# Designing a nanobody against a Penicillium acetyltransferase

Our target is an acetyltransferase from Penicillium: MASSFPQCKNGEYINEATAEDIPDIRKMVDKAYSKYIDRIGKPPAPMTEDYHSEIEENSVYVLKDNSGSLIGLLVLVCRPESGTMEIKNLVVDPKAQGHGYVRVLMNHADSMALSHGIHTIELYTNVKMYENITLYAKLGFSEVERRIENGFERVYFRKELSHK

Our starting binder is this nanobody, numbered sequentially like the target: QVQLQESGGGLVQAGGSLRLSCAASGNISSIVFEGWYRQAPGKEREFVAGIHDDLIVYADSVKGRFTISRDNAKNTVYLQMNSLKPEDTAVYYCAALKRGKYDLYWGQGTQVTVSS

Predicted starting complex, target first:
């Protein structure tokens, strides 16, 4: 079944990722996350992720400009057993930041959660990724917990989607 | 299921050089990151240098003095340490990370001592 995704003002669009996108995804993720290797002491999970498995098992979306170049990535995990949607990764190419694309991807995440009857979006980020902590607070997330897991201290965020 | 073996440590005068080696064996086909770490007495283990595909990253304290490299035929990662300082004295550990995993595999460590 073909589905259409909303386009942005300048011809940007969101598609489901395919295996053909993986090399570009890895390049963009490396550019966006490599500064954290020294800060955290190892690559953040997005840099070492198995994107073939991700595309097969989870909802992976790419944001592209009007020329078809990758400018953003959104990875969602639907967890119906807990009634939550997890943002596993939300990233915009560093060269494309400051143009509202994070909000575009976040709006898509909200839409996908609502389409599954889910009103709680969750995520976590490493405490040393200060830019992400500030970003998600601005996007309406609240910190709910901090944990040490797998040798990393993580901040957990939650956003409730409500409508009337 | 990954074994990492460091070699090349020792005693060297300040300003000198050492080359560390880390040979990987076992189930290594999914290793996507290799790195060097060090732990000085009374300090926490800290990142020194790492290699992820063609991306190479250095800690600020060693940039310009240390070079990480990989010999894929030998499954070996090297750390060339030049212009050594007493502050570089530490146990140096090799580490690796497999695709889709969170925990590092660690070597046993090799002592580097830089005398003034």
């Amino acid at each position: 079944m073909a589905s259409s995704f909303p386009q942005c003002k300048n011809g940007e669009y969101i598609n489901e990722a395919t295996a053909e996108d993986i090399p570009d995804i890895r390049k963009m993720v490396d550019k966006a996350y490599s500064k954290y290797i020294d800060r955290i002491g190892k690559p953040p999970a997005p840099m070492t992720e198995d994107y073939h498995s991700e595309i097969e098992e989870n909802s992976v979306y790419v944001l592209k400009d009007n020329s078809g170049s990758l400018i953003g990535l959104l990875v969602l995990v639907c967890r119906p057993e807990s009634g939550t949607m997890e943002i596993k990764n939300l990233v915009v190419d560093p060269k494309a930041q400051g143009h509202g694309y994070v909000r575009v991807l976040m709006n898509h995440a909200d839409s996908m959660a609502l389409s599954h009857g889910i009103h709680t979006i969750e995520l976590y980020t490493n405490v040393k990724m200060y830019e992400n902590i500030t970003l998600y607070a601005k996007l309406g997330f609240s910190e709910v917990e901090r944990r040490i897991e797998n040798g990393f201290e993580r901040v957990y965020f939650r956003k409730e989607l409500s409508h009337k | 299921q990954v074994q990492l073996q460091e070699s090349g440590g020792g005693l060297v005068q300040a300003g000198g050089s050492l080359r560390l080696s880390c040979a990987a064996s076992g189930n290594i086909s999914s290793i996507v990151f290799e790195g060097w770490y060090r732990q000085a007495p009374g300090k926490e283990r800290e990142f020194v240098a790492g290699i992820h595909d063609d991306l190479i990253v250095y800690a600020d304290s060693v940039k310009g003095r240390f070079t990480i490299s990989r010999d894929n035929a030998k499954n070996t990662v090297y750390l060339q340490m030049n212009s050594l300082k007493p502050e570089d004295t530490a146990v140096y550990y090799c580490a690796a990370l497999k695709r889709g995993k969170y925990d590092l595999y660690w070597g046993q460590g090799t002592q580097v001592t830089v005398s003034s």

Every structure here is a prediction, and every effect comes from comparing modelled interfaces rather than from measurement.

## Variant 1: positions 100 and 102

We begin in the binder's CDR3 loop, changing Gly100 to Ser and Tyr102 to Gln. Predicted binding is about the same, so we keep the starting design. Serine adds hydrogen bonds to the target's Glu49 and Asp50, while glutamine trades packing on target Asn150 for a hydrogen bond to Arg154. Notice that the binder's backbone bonds to target Thr48 and Lys42 survive both replacements.

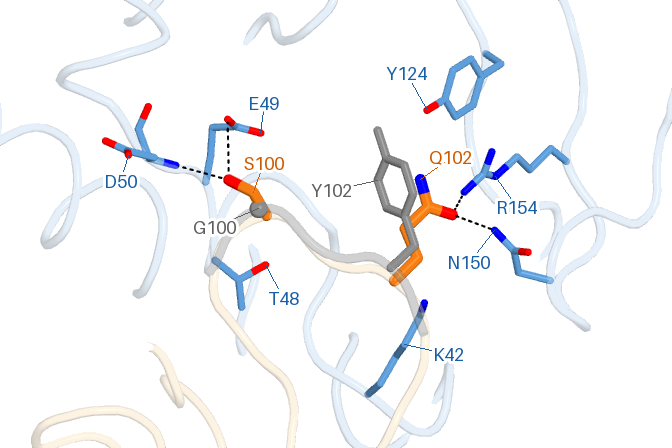
Gly100 to Ser and Tyr102 to Gln near target Lys42, Thr48, Glu49 and Arg154, with old side chains gray, new ones orange and target residues blue. In every panel, a dashed line is a polar contact in that particular model; the text counts only contacts that most of the models share.

## Variant 2: positions 57, 99 and 104

Changing Val57 to Pro, Arg99 to Gly and Leu104 to Ile is expected to reduce affinity sharply. Proline still rests on the target's Ile37, but glycine gives up the packing on Asp50, and isoleucine only grazes Lys42. The binder's Tyr102 also loses its backbone bond to that lysine and finds other partners, which suggests that CDR3 has shifted.

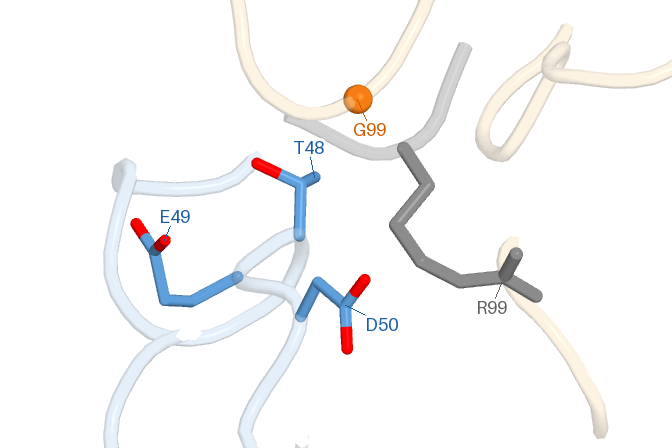
Arg99 to Gly, with target Thr48, Glu49 and Asp50.

## Variant 3: positions 59 and 103

Next come Ala59 to Gly and Asp103 to Gly, and expected affinity hardly moves. The alanine only brushes the target's Asp38, and the aspartate only brushes Lys42 and Asn150, so there is probably little to lose by removing these side chains. We stay with the starting design.

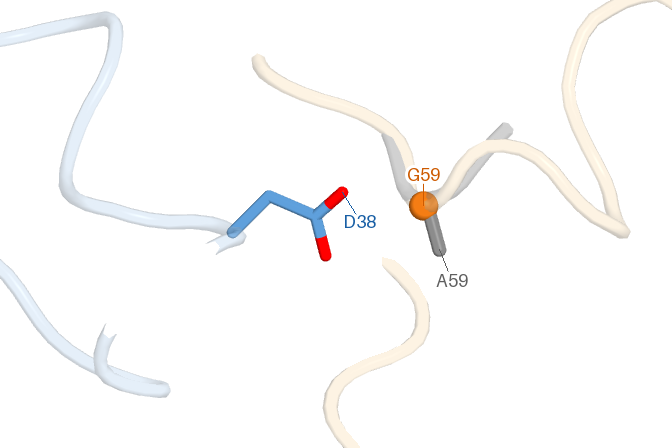
Ala59 to Gly, beside target Asp38.

## Variant 4: positions 97 and 103

With Leu97 to Ile and Asp103 to Asn, the nanobody is predicted to bind better, and this becomes the best design so far. Isoleucine keeps leucine's packing on the target's Pro43 and Thr48 and also reaches Lys42, while asparagine stays at the margin near Asn150. Elsewhere, binder Lys101 gains a backbone bond to target Thr48, and framework residue Phe47 settles against target Gly41. The branched isoleucine may seat the loop more snugly, but we cannot separate the two replacements.

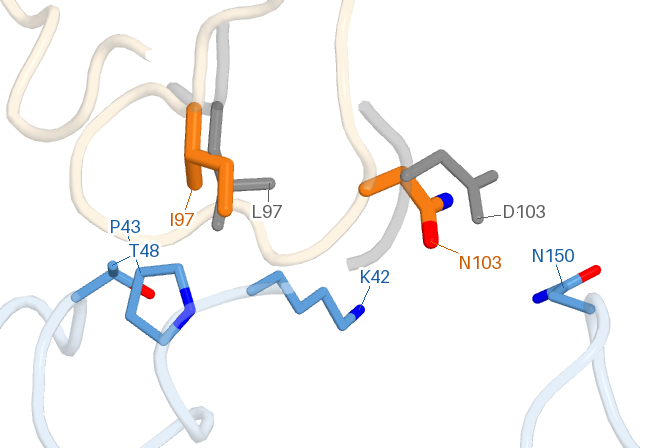
Leu97 to Ile and Asp103 to Asn, with target Lys42, Pro43, Thr48 and Asn150.

## Variant 5: positions 52, 55 and 57

Now to CDR2, with His52 to Arg, Leu55 to Arg and Val57 to Tyr. This variant is predicted to bind far worse and has no reliable placement on the target. The original residues lie against the target's Met47, Ser34 and Ile37, respectively. Three larger side chains may crowd this helical surface, though we have no trustworthy new contacts to check.

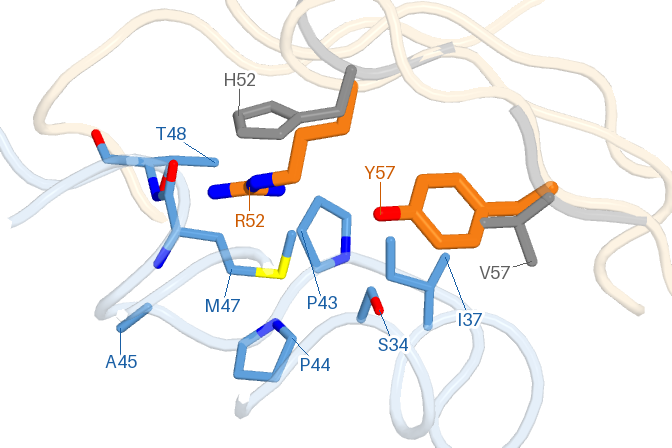
His52 to Arg and Val57 to Tyr, laid onto the earlier design's pose near target Ser34, Ile37 and Met47.

## Variant 6: positions 99 and 104

Two aromatic replacements, Arg99 to Phe and Leu104 to Tyr, are expected to reduce affinity. Phenylalanine removes a positive charge near the target's Arg26 and packs on that residue and Thr48, but leaves Asp50. Tyrosine packs on target Lys42, yet the binder's Ile97 loses its contact with that lysine, and Tyr102 its backbone bond. Those losses may outweigh the gains.

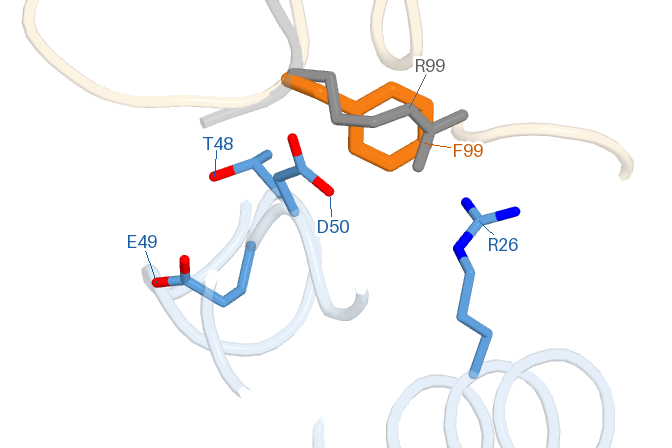
Arg99 to Phe, among target Arg26, Thr48 and Asp50.

## Variant 7: positions 53, 102 and 103

Here we try Asp53 to Trp, Tyr102 to Phe and Asn103 to Asp, and predicted binding is much worse. Tryptophan removes a negative charge near the target's Asp30 but makes little contact itself, and position 103 stays peripheral. In the best design so far, Tyr102 hydrogen-bonds to target Glu49. Phenylalanine lacks the hydroxyl and loses that bond, which plausibly contributes.

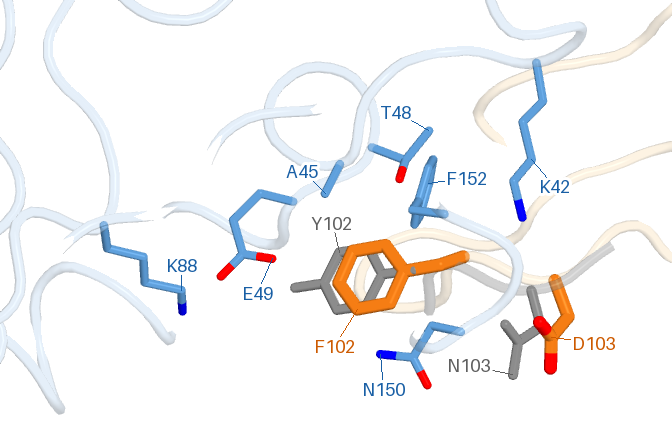
Tyr102 to Phe and Asn103 to Asp, with target Lys42, Ala45, Glu49 and Asn150.

## Variant 8: positions 52, 102 and 103

His52 to Thr, Tyr102 to Phe and Asn103 to Ile together bring a large drop in expected affinity. Threonine keeps histidine's hydrogen bond to the target's Asp30 but loses both the packing on Met47 and the bond to its backbone, perhaps because it is too short. The bond from position 102 to target Glu49 disappears again, and isoleucine finds no lasting partner.

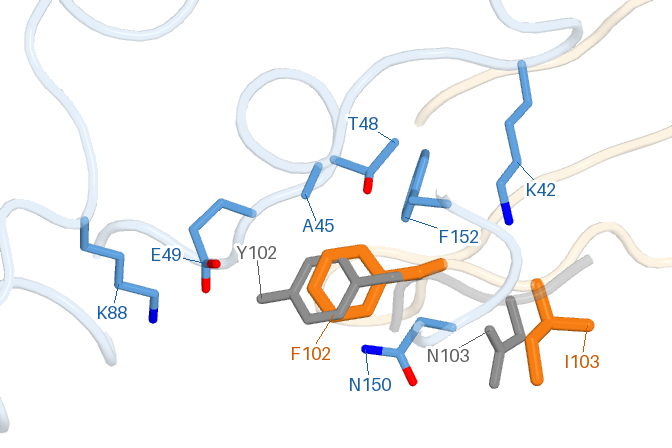
Tyr102 to Phe and Asn103 to Ile, near target Ala45, Glu49 and Asn150.

## Variant 9: positions 99 and 102

What about Arg99 to His with Tyr102 to Met? The pair is predicted to bind far worse. Histidine still packs on the target's Asp50, and methionine retains the backbone bond to Lys42 and the packing on Ala45. The visible loss is once more the bond to Glu49, although that alone may not explain so large a drop.

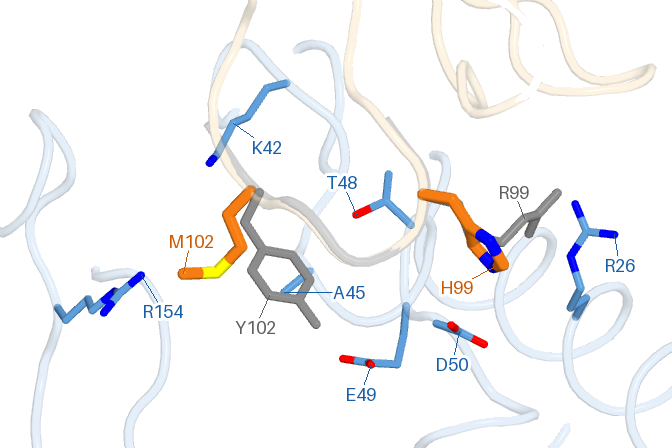
Arg99 to His and Tyr102 to Met, with target Arg26, Ala45, Glu49 and Asp50.

## Variant 10: positions 57 and 97

Changing Val57 to Phe and Ile97 to Val is expected to reduce affinity greatly. The ring still meets the target's Ile37 and extends to Ser34, which the binder's Leu55 now leaves. Valine, one carbon smaller than isoleucine, holds target Pro43 and Thr48 but no longer touches Lys42. Both replacements stay hydrophobic, so shape is the likelier problem.

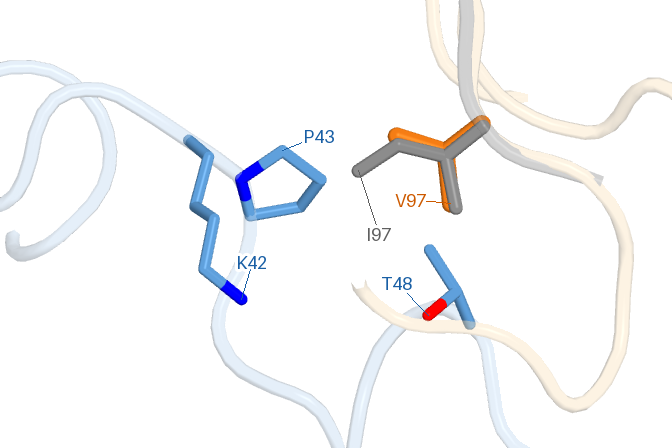
Ile97 to Val, against target Lys42, Pro43 and Thr48.

## Variant 11: positions 59, 99 and 104

With Ala59 to Lys, Arg99 to Glu and Leu104 to Asn, the nanobody is predicted to bind worse. Glutamate forms a salt bridge with the target's Arg26 but also sits close to the negative Asp50. You can see the difficulty: either charge at position 99 meets a like charge. Lysine still only skims target Asp38, and asparagine has no stable contact.

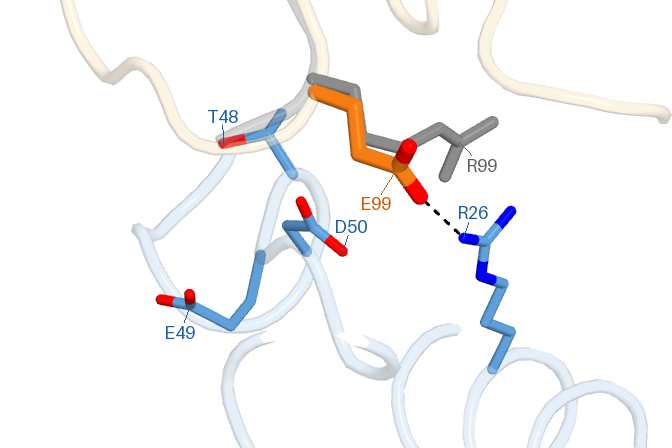
Arg99 to Glu, with target Arg26 and Asp50.

## Variant 12: positions 100, 101 and 102

We now change Gly100 to Tyr, Lys101 to Ser and Tyr102 to Asn, and expected affinity falls steeply. The backbone bonds hold, and the new tyrosine hydrogen-bonds to the target's Arg26 and packs on Glu49 and Asp50. Asparagine bonds to target Thr48 instead of Glu49. Meanwhile, the binder's Val32, Phe47 and Leu55 each lose a packing contact, so the local gains may disturb the wider fit.

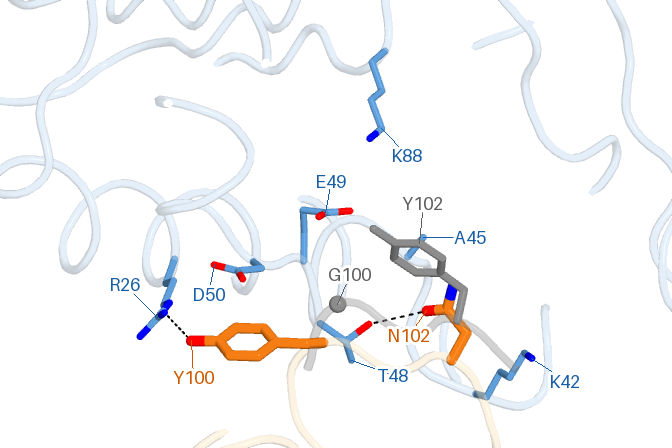
Gly100 to Tyr and Tyr102 to Asn, among target Arg26, Thr48, Glu49 and Asp50.

## Variant 13: positions 32, 33 and 59

Val32 to Tyr, Phe33 to Ala and Ala59 to Val give a variant predicted to bind far worse, with no dependable docked arrangement. In the best design so far, the CDR1 residues Val32 and Phe33 rest on the target's Thr48 and Pro43. Enlarging one and shrinking the other could spoil that fit.

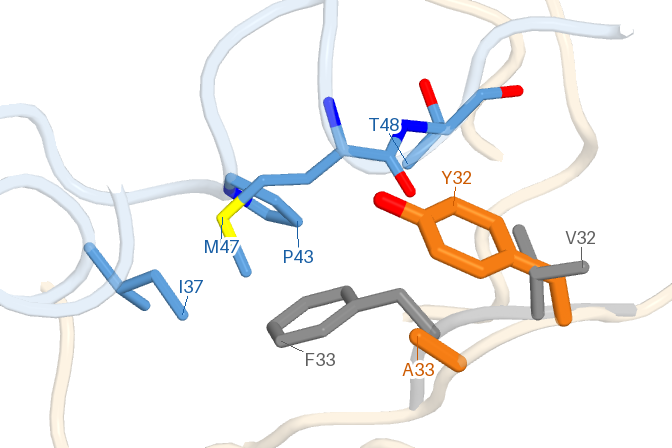
Val32 to Tyr and Phe33 to Ala, laid onto the earlier design's pose by target Pro43 and Thr48.

## Variant 14: positions 33, 59 and 103

Next are Phe33 to Leu, Ala59 to Pro and Asn103 to Met. Predicted binding is again much worse, and the complex cannot be placed with confidence. Aromatic rings pack well against proline, so leucine may be a poor substitute over the target's Pro43. However, the new proline could also distort the binder's backbone.

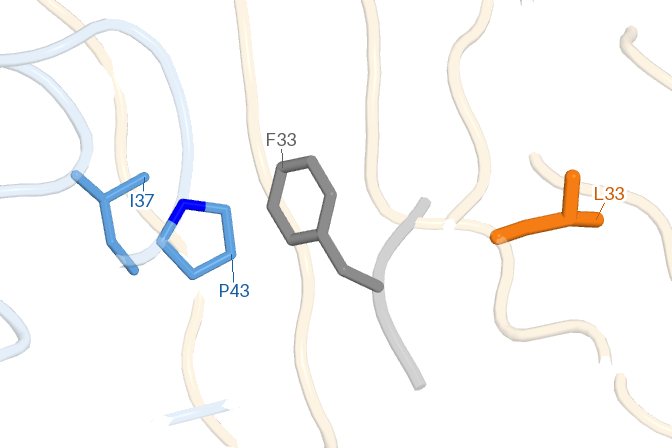
Phe33 to Leu, laid onto the earlier design's pose near target Ile37 and Pro43.

## Variant 15: positions 52, 99 and 101

Changing His52 to Ile, Arg99 to Leu and Lys101 to Glu is expected to enhance affinity, and we carry all three forward. Isoleucine gives up histidine's hydrogen bonds but packs on both Met47 and Pro43 of the target, a suitably nonpolar pair. Leucine keeps the packing on target Asp50 without placing a positive charge beside Arg26, which now forms a salt bridge with the binder's Asp53. Glutamate preserves the backbone bond to target Thr48.

Better packing and less repulsion are plausible reasons, though no single replacement can take the credit. Binder Ile97 also loses its touch on target Lys42, so that contact seems dispensable.

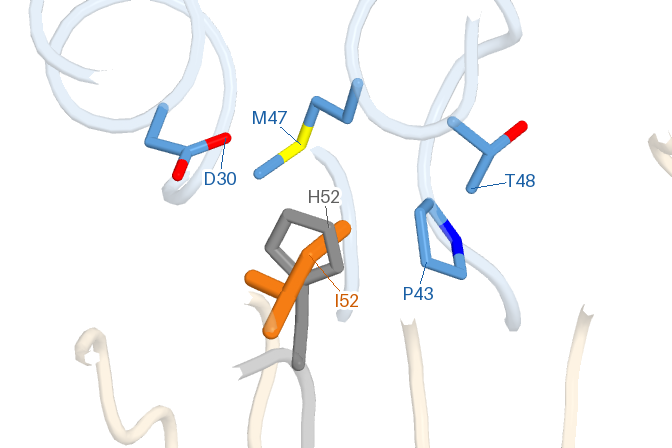
His52 to Ile, with target Asp30, Pro43 and Met47.

## Variant 16: positions 33, 101 and 103

Phe33 to Tyr, Glu101 to Lys and Asn103 to Asp leave predicted binding essentially unchanged, and we do not adopt them. Tyrosine keeps an aromatic ring on the target's Pro43. Position 101 bonds to target Thr48 through its backbone, which may be why either charge is tolerated. Aspartate loses the hydrogen bond that Asn103 makes to target Lys42 in the best design so far.

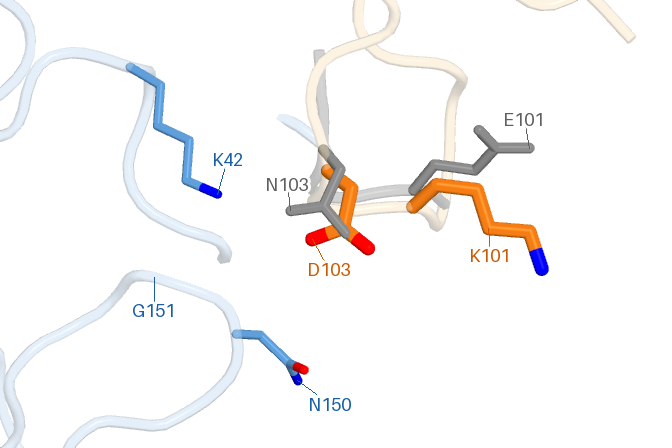
Glu101 to Lys and Asn103 to Asp, near target Lys42 and Asn150.

## What this target wants from a binder

The best design overall is variant 15, which is predicted to bind far better than the start. It carries His52 to Ile, Leu97 to Ile, Arg99 to Leu, Lys101 to Glu and Asp103 to Asn.

Here is its sequence: QVQLQESGGGLVQAGGSLRLSCAASGNISSIVFEGWYRQAPGKEREFVAGIIDDLIVYADSVKGRFTISRDNAKNTVYLQMNSLKPEDTAVYYCAAIKLGEYNLYWGQGTQVTVSS

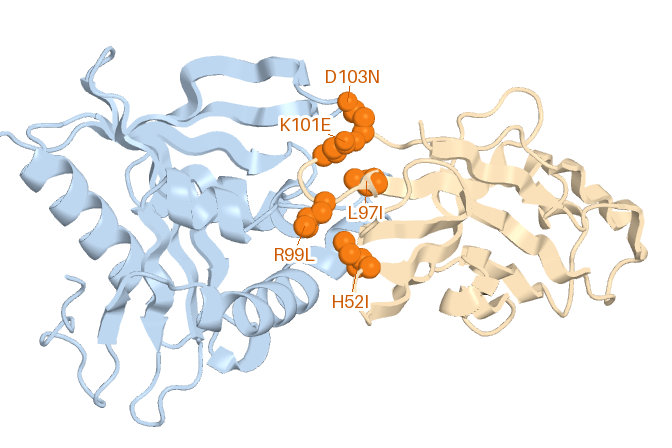
The whole final complex, with the target pale blue, the binder pale orange and side chains that differ from the start as orange spheres.

So what do the predictions favor? First, closely fitted hydrophobic side chains around the target's Pro43, Met47 and Thr48: valine at binder position 32, an aromatic ring at 33, and isoleucine at 52 and 97. Alongside them, the binder's Tyr37, Phe47, Leu55 and Val57 cover the target surface from Asp30 to Gly41.

Second, they favor a CDR3 whose backbone at positions 100 to 102 bonds to target Thr48 and Lys42. Tyrosine at 102 adds a bond to Glu49 and is the safest choice, although glutamine is tolerated alongside Ser100. The best design has a neutral leucine at 99, between the target's opposite charges, and leaves Arg26 to pair with binder Asp53. Positions 101 and 103 appear more forgiving.

Finally, bearing in mind that replacements always come in groups here, the predictions argue against bulky residues at 57, loss of the ring at 33, and any new contact that comes at the expense of the surrounding fit.